The binder covers a patch of a DUF2255 family protein from Actinomycetes where loops, a short stretch of strand and a helix meet, mixing aromatic and aliphatic side chains with charged ones. All structures and outcomes here come from computation, and none has been confirmed by experiment.

Target sequence: MTDWNEADLNRIGAAEELDLESERGDGTLRAPVTMWVVRAGDRLYVRSVKGTDGPWYRGTRSRHQGRVRAGGVRADVTFHDAAPNEYADVDAAYRTKYGRYPSIVEHVLTEQARASTLRLEPR

Starting binder: SKKDIYKEVKWFVKFKEFDNLDSALDGILEYLKKYGTKEDAEKIKKLLKNDKTPEAKKLKDAAEEILKR

Predicted structure:
């Protein structure tokens, strides 16, 4: 397991947007998809509003690897399914960072969205 | 923290392209109707000037109603 260095953690965690590129089965990158990103502790997380049926989430299933860009940082990552016991901290991070957008943030706090919670591990 | 309805519309439009937020549209319209200013309405019309989607039309119509107040 590789930890984020503090500078990258700060920059990505503070960024309003993250671009995610999942790897296809042959290792080539899919086109970037823009989404929200949150920091909880020393970890970074993303969710799909569509949950595990979301097109970009399904894209991560091919290799569980890809690339992210946020806050001026580009990083190759592994996508790990978060455990349900992490969901409450991730929920709180979304409320803190994006609570100004209540009509949208509520859609990343559903059970459906929670099921798509991915932890980003730098590789 | 204070609601930012214009920024919410920007996020809705952005996510619509990648992670479809159609279910959020009704909530956004409700907040725009209740809390939207004429300044918000002008910004929304400008943002969506060239967007021909049905969702954008609903948002532009709501902005026009605000401007007629």
């Amino acid at each position: 397991m590789t930890d984020w260095n503090e500078a990258d953690l700060n920059r990505i965690g503070a960024a309003e947007e993250l671009d995610l590129e999942s790897e296809r089965g042959d290792g080539t990158l899919r086109a970037p998809v823009t989404m929200w990103v949150v920091r909880a502790g020393d970890r970074l997380y993303v969710r799909s509003v569509k949950g595990t049926d979301g097109p970009w989430y399904r894209g991560t299933r091919s290799r569980h690897q890809g690339r992210v860009r946020a806050g001026g940082v580009r990083a190759d990552v592994t996508f790990h399914d978060a455990a349900p016991n992490e969901y409450a901290d991730v929920d709180a991070a979304y409320r803190t960072k994006y609570g100004r957008y209540p009509s949208i943030v509520e859609h990343v706090l559903t059970e459906q969205a929670r099921a798509s919670t991915l932890r980003l591990e730098p590789r | 923290s204070k609601k930012d309805i214009y920024k919410e519309v920007k996020w809705f439009v952005k996510f619509k392209e990648f992670d479809n937020l159609d279910s959020a549209l009704d909530g956004i319209l409700e907040y725009l109707k209740k809390y939207g200013t004429k300044e918000d309405a002008e910004k929304i019309k400008k943002l969506l000037k060239n967007d021909k989607t049905p969702e954008a039309k609903k948002l532009k119509d709501a902005a026009e109603e605000i401007l007629k107040r």

Each variant is made from the incumbent, the best design so far, and compared with it.

## E8L/Y31F

Binder Glu8, in the first helix, lies against target Tyr101, Ser103 and Ile104, hydrogen bonding to the last two. Binder Tyr31, in the second helix, touches Pro102 and Ser103. Would E8L/Y31F alter predicted binding?

Yes, it weakens, and the starting design stays. No reliable bound arrangement emerges. Leucine cannot make glutamate's hydrogen bonds, a plausible cost, though Tyr31 loses its hydroxyl at the same time.

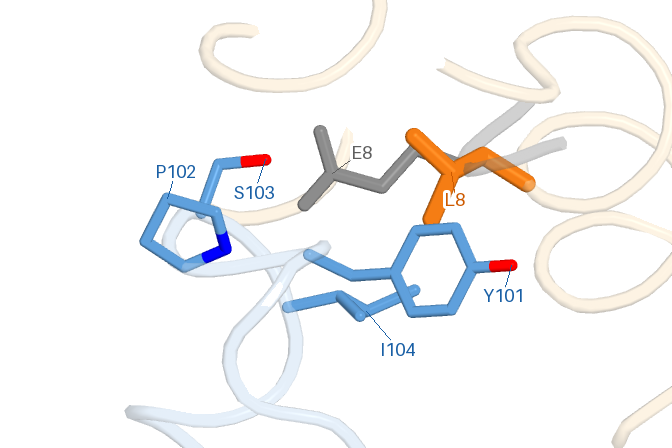
E8L beside target Tyr101, Ser103 and Ile104, with the old side chain gray, the new one orange and target residues blue. Throughout, dashed lines are the polar contacts of just the one model drawn; the text follows the consensus of the predictions, so the two can differ.

## E8R/L21M

Binder Glu8 hydrogen bonds to the backbone of target Ser103 and Ile104, while Leu21, in the binder's central loop, rests on Val49, Ile104 and His107. Does E8R/L21M make the binder less sticky in the prediction?

Yes, much less, and its placement becomes uncertain. The start of a helix, as around target Ser103, exposes backbone NH groups that welcome a negative charge. Arginine probably suits that spot poorly, although the two changes are not separated.

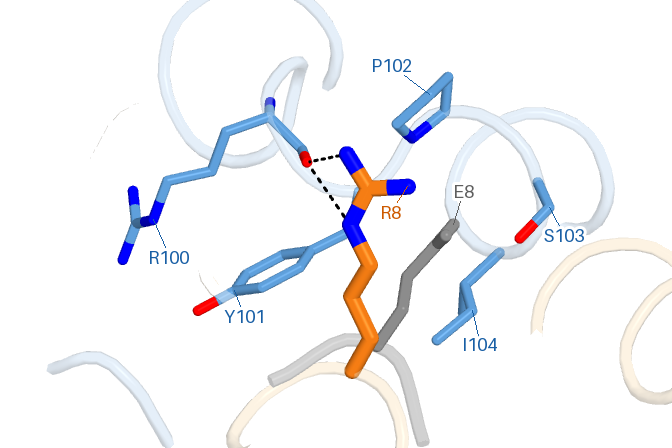
E8R near target Tyr101, Ser103 and Ile104.

## D4G/F15W

Near the binder's N-terminus, Asp4 forms a salt bridge and a backbone hydrogen bond with target Arg100 and touches Tyr101. Binder Phe15, in the central loop, meets Met35, Trp36 and Ile104. Does D4G/F15W improve the modelled fit?

No, predicted binding worsens, with no dependable picture of the complex. Glycine gives up the salt bridge and adds flexibility, which may explain the loss, but tryptophan's share is unknown.

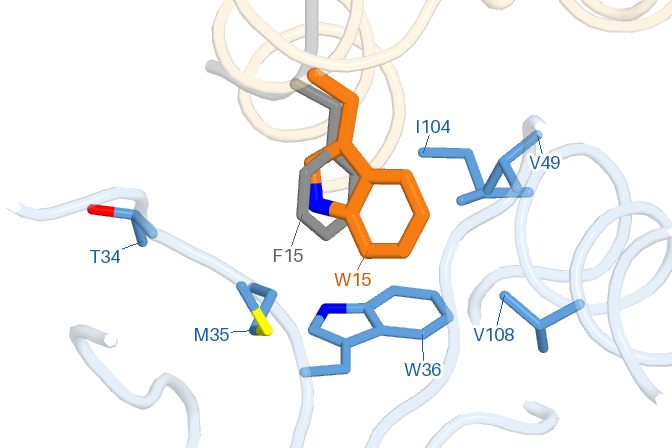
F15W near target Met35, Trp36 and Ile104.

## K7T

Binder Lys7, in the first helix, pairs with target Glu16 and lies along Tyr101. Is K7T expected to bind better or worse than the incumbent?

Far worse, and the binder cannot be placed with confidence. Threonine is short, uncharged and less comfortable in a helix, so it likely sacrifices both the salt bridge and the packing.

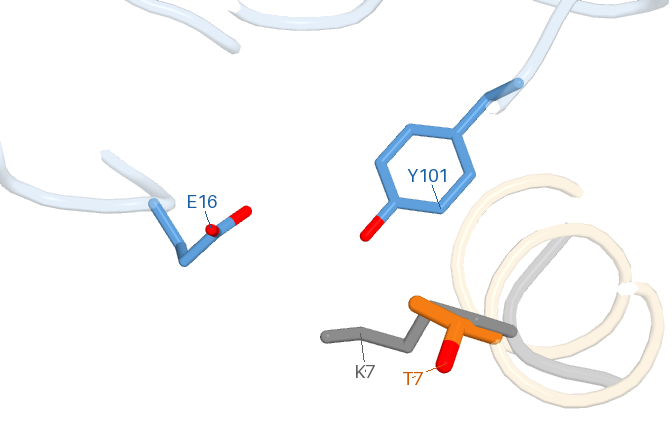
K7T beside target Glu16 and Tyr101.

## Y31R

Binder Tyr31 leans on target Pro102 and Ser103. Would Y31R make any difference to computed binding?

Yes, it becomes far stronger, and this variant is the new incumbent. Arg31 keeps the Pro102 contact and hydrogen bonds to Ser103, suggesting that a long, flexible donor suits this edge. The central loop also shifts, bringing binder Glu17 into a hydrogen bond with target Ser48, so part of the gain may be indirect.

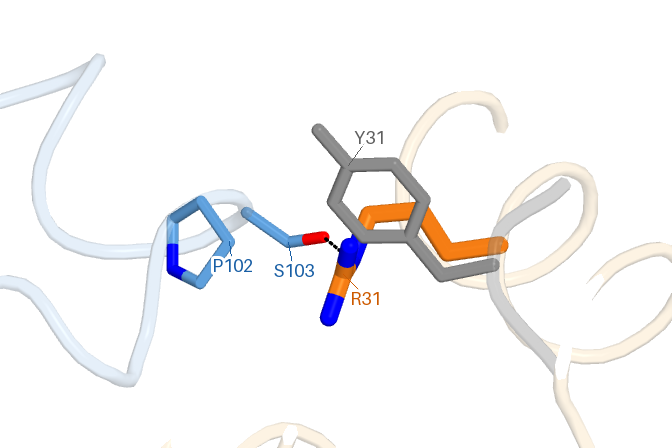
Y31R beside target Pro102 and Ser103.

## F18W/I28H

In the incumbent, loop residue Phe18 sits against target Val49, Ile104 and His107, and second-helix Ile28 touches Ser103. Does F18W/I28H reduce predicted stickiness?

Yes, sharply, leaving no trustworthy bound arrangement. Tryptophan may crowd its site, or polar histidine may upset the packing around the helix; the pair cannot tell us which.

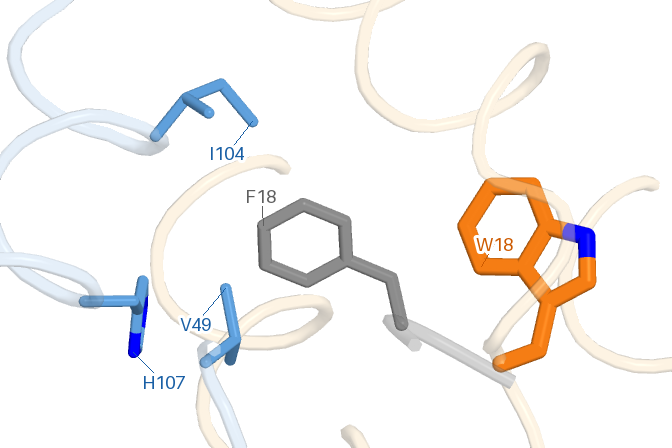
F18W near target Val49, Ile104 and His107, with the variant laid onto the earlier design's pose.

## E8Q

Binder Glu8 still touches target Tyr101 and Ile104 and hydrogen bonds to both the side chain and backbone of Ser103. Does E8Q improve complementarity?

No, predicted binding is far worse, and the binder's position is unresolved. Glutamine has nearly the same shape, so this lone change points to the negatively charged carboxylate as the feature that suits the start of the target helix.

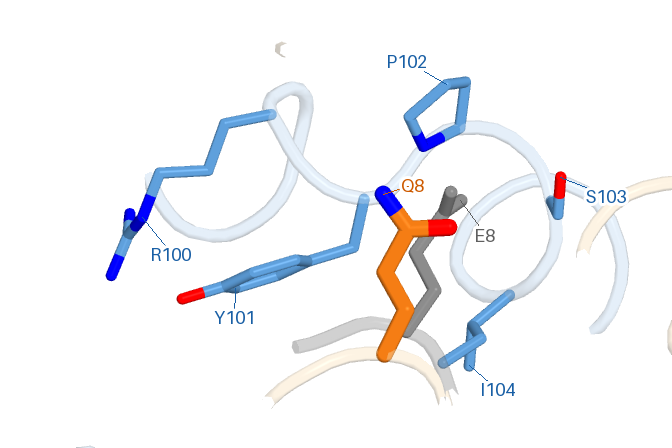
E8Q near target Tyr101, Ser103 and Ile104.

## F18Y/A24I

Binder Phe18 contacts target Val49, Ile104 and His107, and Ala24, in the second helix, also touches His107. Should F18Y/A24I bind better or worse in the model?

Better, and both changes carry forward. Tyr18 keeps Val49 and Ile104, while Ile24 rests on His107. Elsewhere, binder Trp11 reaches target Tyr98, and binder Glu17 gains a backbone hydrogen bond with Lys50. Isoleucine's larger nonpolar surface may help, but neither change can take sole credit.

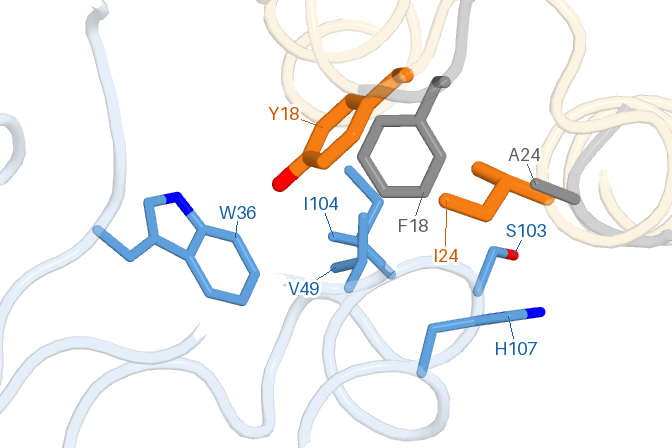
F18Y/A24I near target Val49, Ile104 and His107.

## E8D/I24E

Binder Glu8 hydrogen bonds to target Ser103, and Ile24 lies against His107. Would E8D/I24E bind any differently from the incumbent?

Yes, far more weakly by prediction, with no convincing placement. Aspartate keeps the charge but may be too short to reach Ser103, while glutamate at position 24 brings a charge to a packing contact. Either could be responsible.

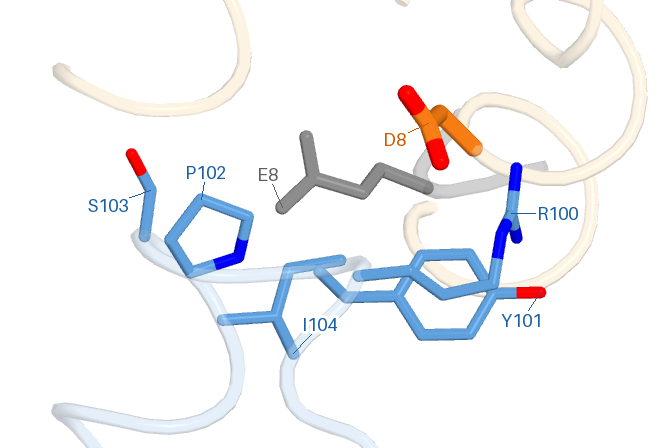
E8D near target Tyr101, Ser103 and Ile104.

## W11Q/F12I

In the first helix, binder Trp11 nestles among target Glu16, Trp36, Tyr98, Tyr101 and Ile104 and hydrogen bonds to target Glu17. Its neighbor Phe12 has no consistent target contact. Is W11Q/F12I expected to be less sticky?

Yes, by a wide margin. Gln11 hydrogen bonds to Trp36 and touches Tyr101, and Ile12 reaches Ile104, but binder Lys7 loses its salt bridge. These smaller side chains probably cannot replace the broad indole ring.

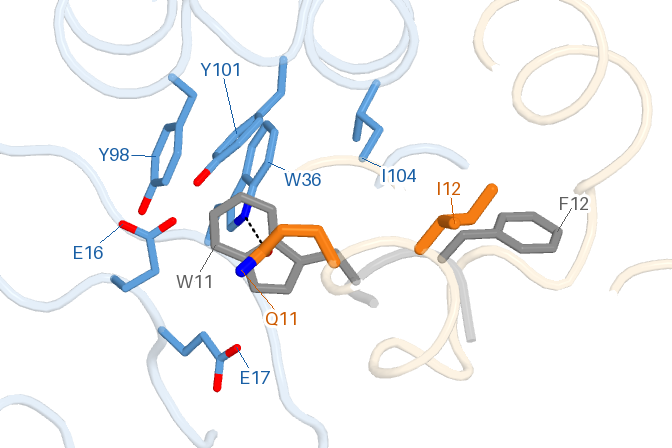
W11Q/F12I near target Trp36, Tyr98, Tyr101 and Ile104.

## W11K/Y18F

Binder Trp11 occupies that same aromatic-lined site, and Tyr18 touches target Val49 and Ile104. Does W11K/Y18F give a better computed fit?

No, predicted binding falls steeply. Lys11 forms salt bridges with target Glu16 and Glu17 but no longer touches Trp36 or Tyr98, and binder Lys7 loses its hold on Glu16 and Tyr101. Phe18 keeps tyrosine's contacts and adds Trp36, so position 11 is the likelier cause: charge pairing seems a poor substitute for aromatic packing here.

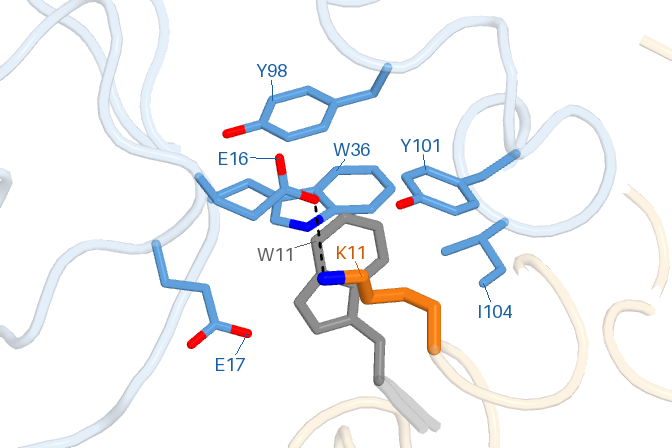
W11K among target Glu16, Glu17, Trp36 and Tyr101.

## F15L/L21M

In the binder's loop, Phe15 now spans target Glu17, Thr34, Met35 and Trp36, while Leu21 meets Val49 and Lys50. Is F15L/L21M predicted to do better or worse?

Better, so it becomes the incumbent. Leu15 touches only Thr34, Met21 keeps leucine's partners, and binder Ile24 picks up Ile104. Flexible methionine may settle more easily, but the contacts do not explain the gain.

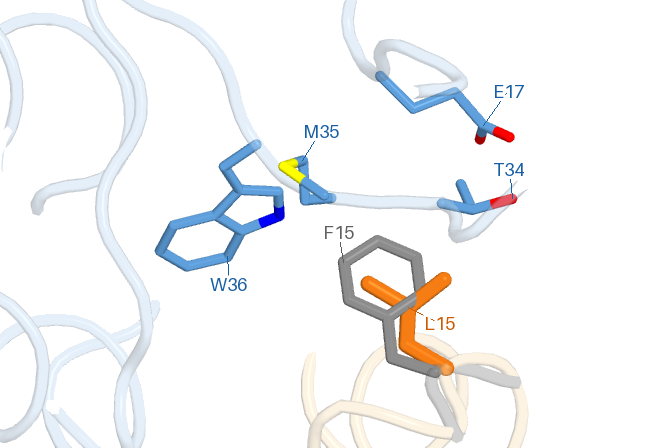
F15L near target Glu17, Thr34, Met35 and Trp36.

## K3S/L15W

Lys3, near the binder's N-terminus, has no lasting target contact at this stage, and Leu15 touches just target Thr34. Would K3S/L15W shift predicted affinity?

Yes, it rises, and both changes are kept. Ser3 only grazes Arg100, whereas Trp15 spreads over target Glu17, Thr34, Met35 and Trp36. That wider coverage is the likelier explanation, though it is not isolated. Tryptophan here accompanied a loss alongside D4G, so its context seems to matter.

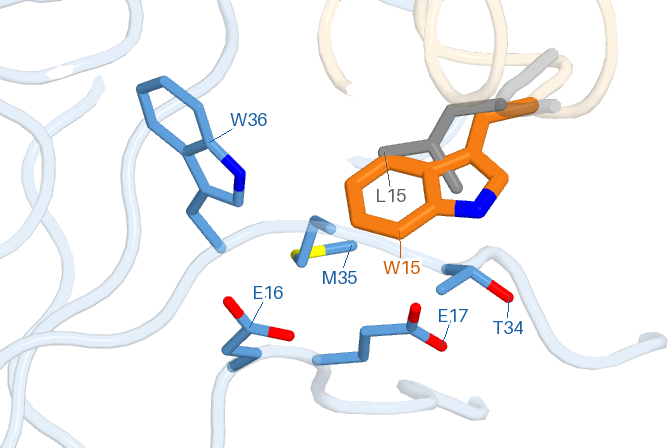
L15W near target Glu17, Thr34, Met35 and Trp36.

## S3Q/E17V

Binder Ser3 brushes target Arg100. The binder's own Glu17, in the central loop, hydrogen bonds to target Ser48, Trp56 and the backbone of Val49, and its backbone bonds to Lys50. Does S3Q/E17V lower the modelled stickiness?

Yes, greatly. Gln3 reaches Pro102, but Val17 makes no sustained contact with the target. Valine's side chain cannot accept hydrogen bonds, so the loss of this polar anchor probably dominates.

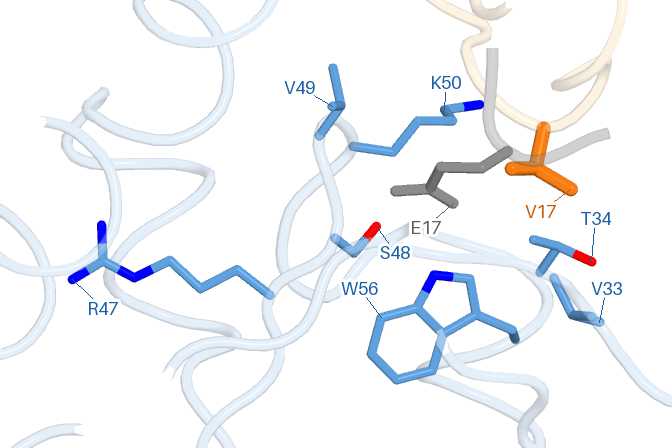
Binder E17V near target Ser48, Val49, Lys50 and Trp56.

## I24M

Binder Ile24 now rests on target Val49 and His107. Does I24M improve complementarity?

No, predicted binding is about the same, and Ile24 stays. Met24 adds Ile104, but binder Ser23 loses its hydrogen bond to His107 and other contacts slip. The site seems to accept either nonpolar side chain.

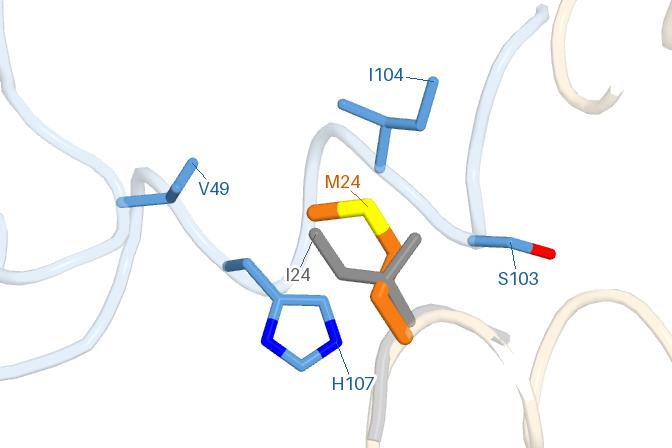
I24M beside target Val49, Ile104 and His107.

## W15F/M21L

Binder Trp15 covers target Glu17 and Thr34 through Trp36, and Met21 lies on Val49 and Lys50. Would W15F/M21L bind better or worse than the incumbent?

Worse, according to the prediction, so it is set aside. Both new residues keep the same partners, although binder Lys16 loses a backbone hydrogen bond to Lys50. The contacts say little about why; a subtle change in loop fit is possible.

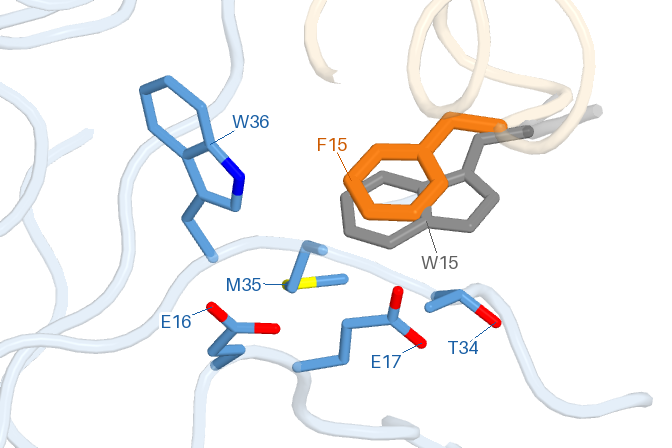
W15F near target Glu17, Thr34, Met35 and Trp36.

## What this target wants

The best design carries K3S/F15W/F18Y/L21M/A24I/Y31R. Its interface is confidently modelled, and it is predicted to bind far better than the start.

Final binder: SKSDIYKEVKWFVKWKEYDNMDSILDGILERLKKYGTKEDAEKIKKLLKNDKTPEAKKLKDAAEEILKR

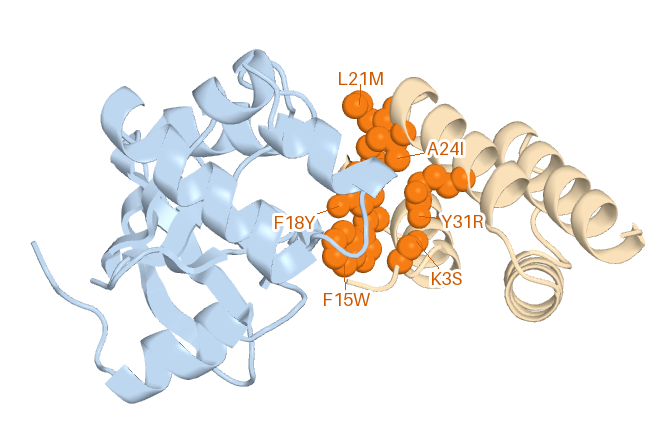
The final complex, with the target pale blue, the binder pale orange and side chains that differ from the start as orange spheres.

Along the binder's first helix, the predictions favor Lys7 pairing with target Glu16, Glu8 hydrogen bonding to the backbone of Ser103 and Ile104, and the large ring of Trp11 among Trp36, Tyr98 and Tyr101. Just before that helix, Asp4 supplies a negative partner for target Arg100.

In the binder's loop, they favor Glu17 as a hydrogen bond acceptor for target Ser48, Val49 and Trp56, with Trp15 over Thr34 through Trp36 and with Tyr18 and Met21 against Val49, though these preferences come from paired changes. On the second helix, they favor isoleucine or methionine at position 24, facing target His107, and arginine at position 31, beside Pro102.

The predictions argue most directly against threonine at binder position 7 and against losing the carboxylate at position 8. Paired changes also warn against replacing the Trp11 ring with a polar or charged chain, even one that gains salt bridges, and against making binder position 17 nonpolar.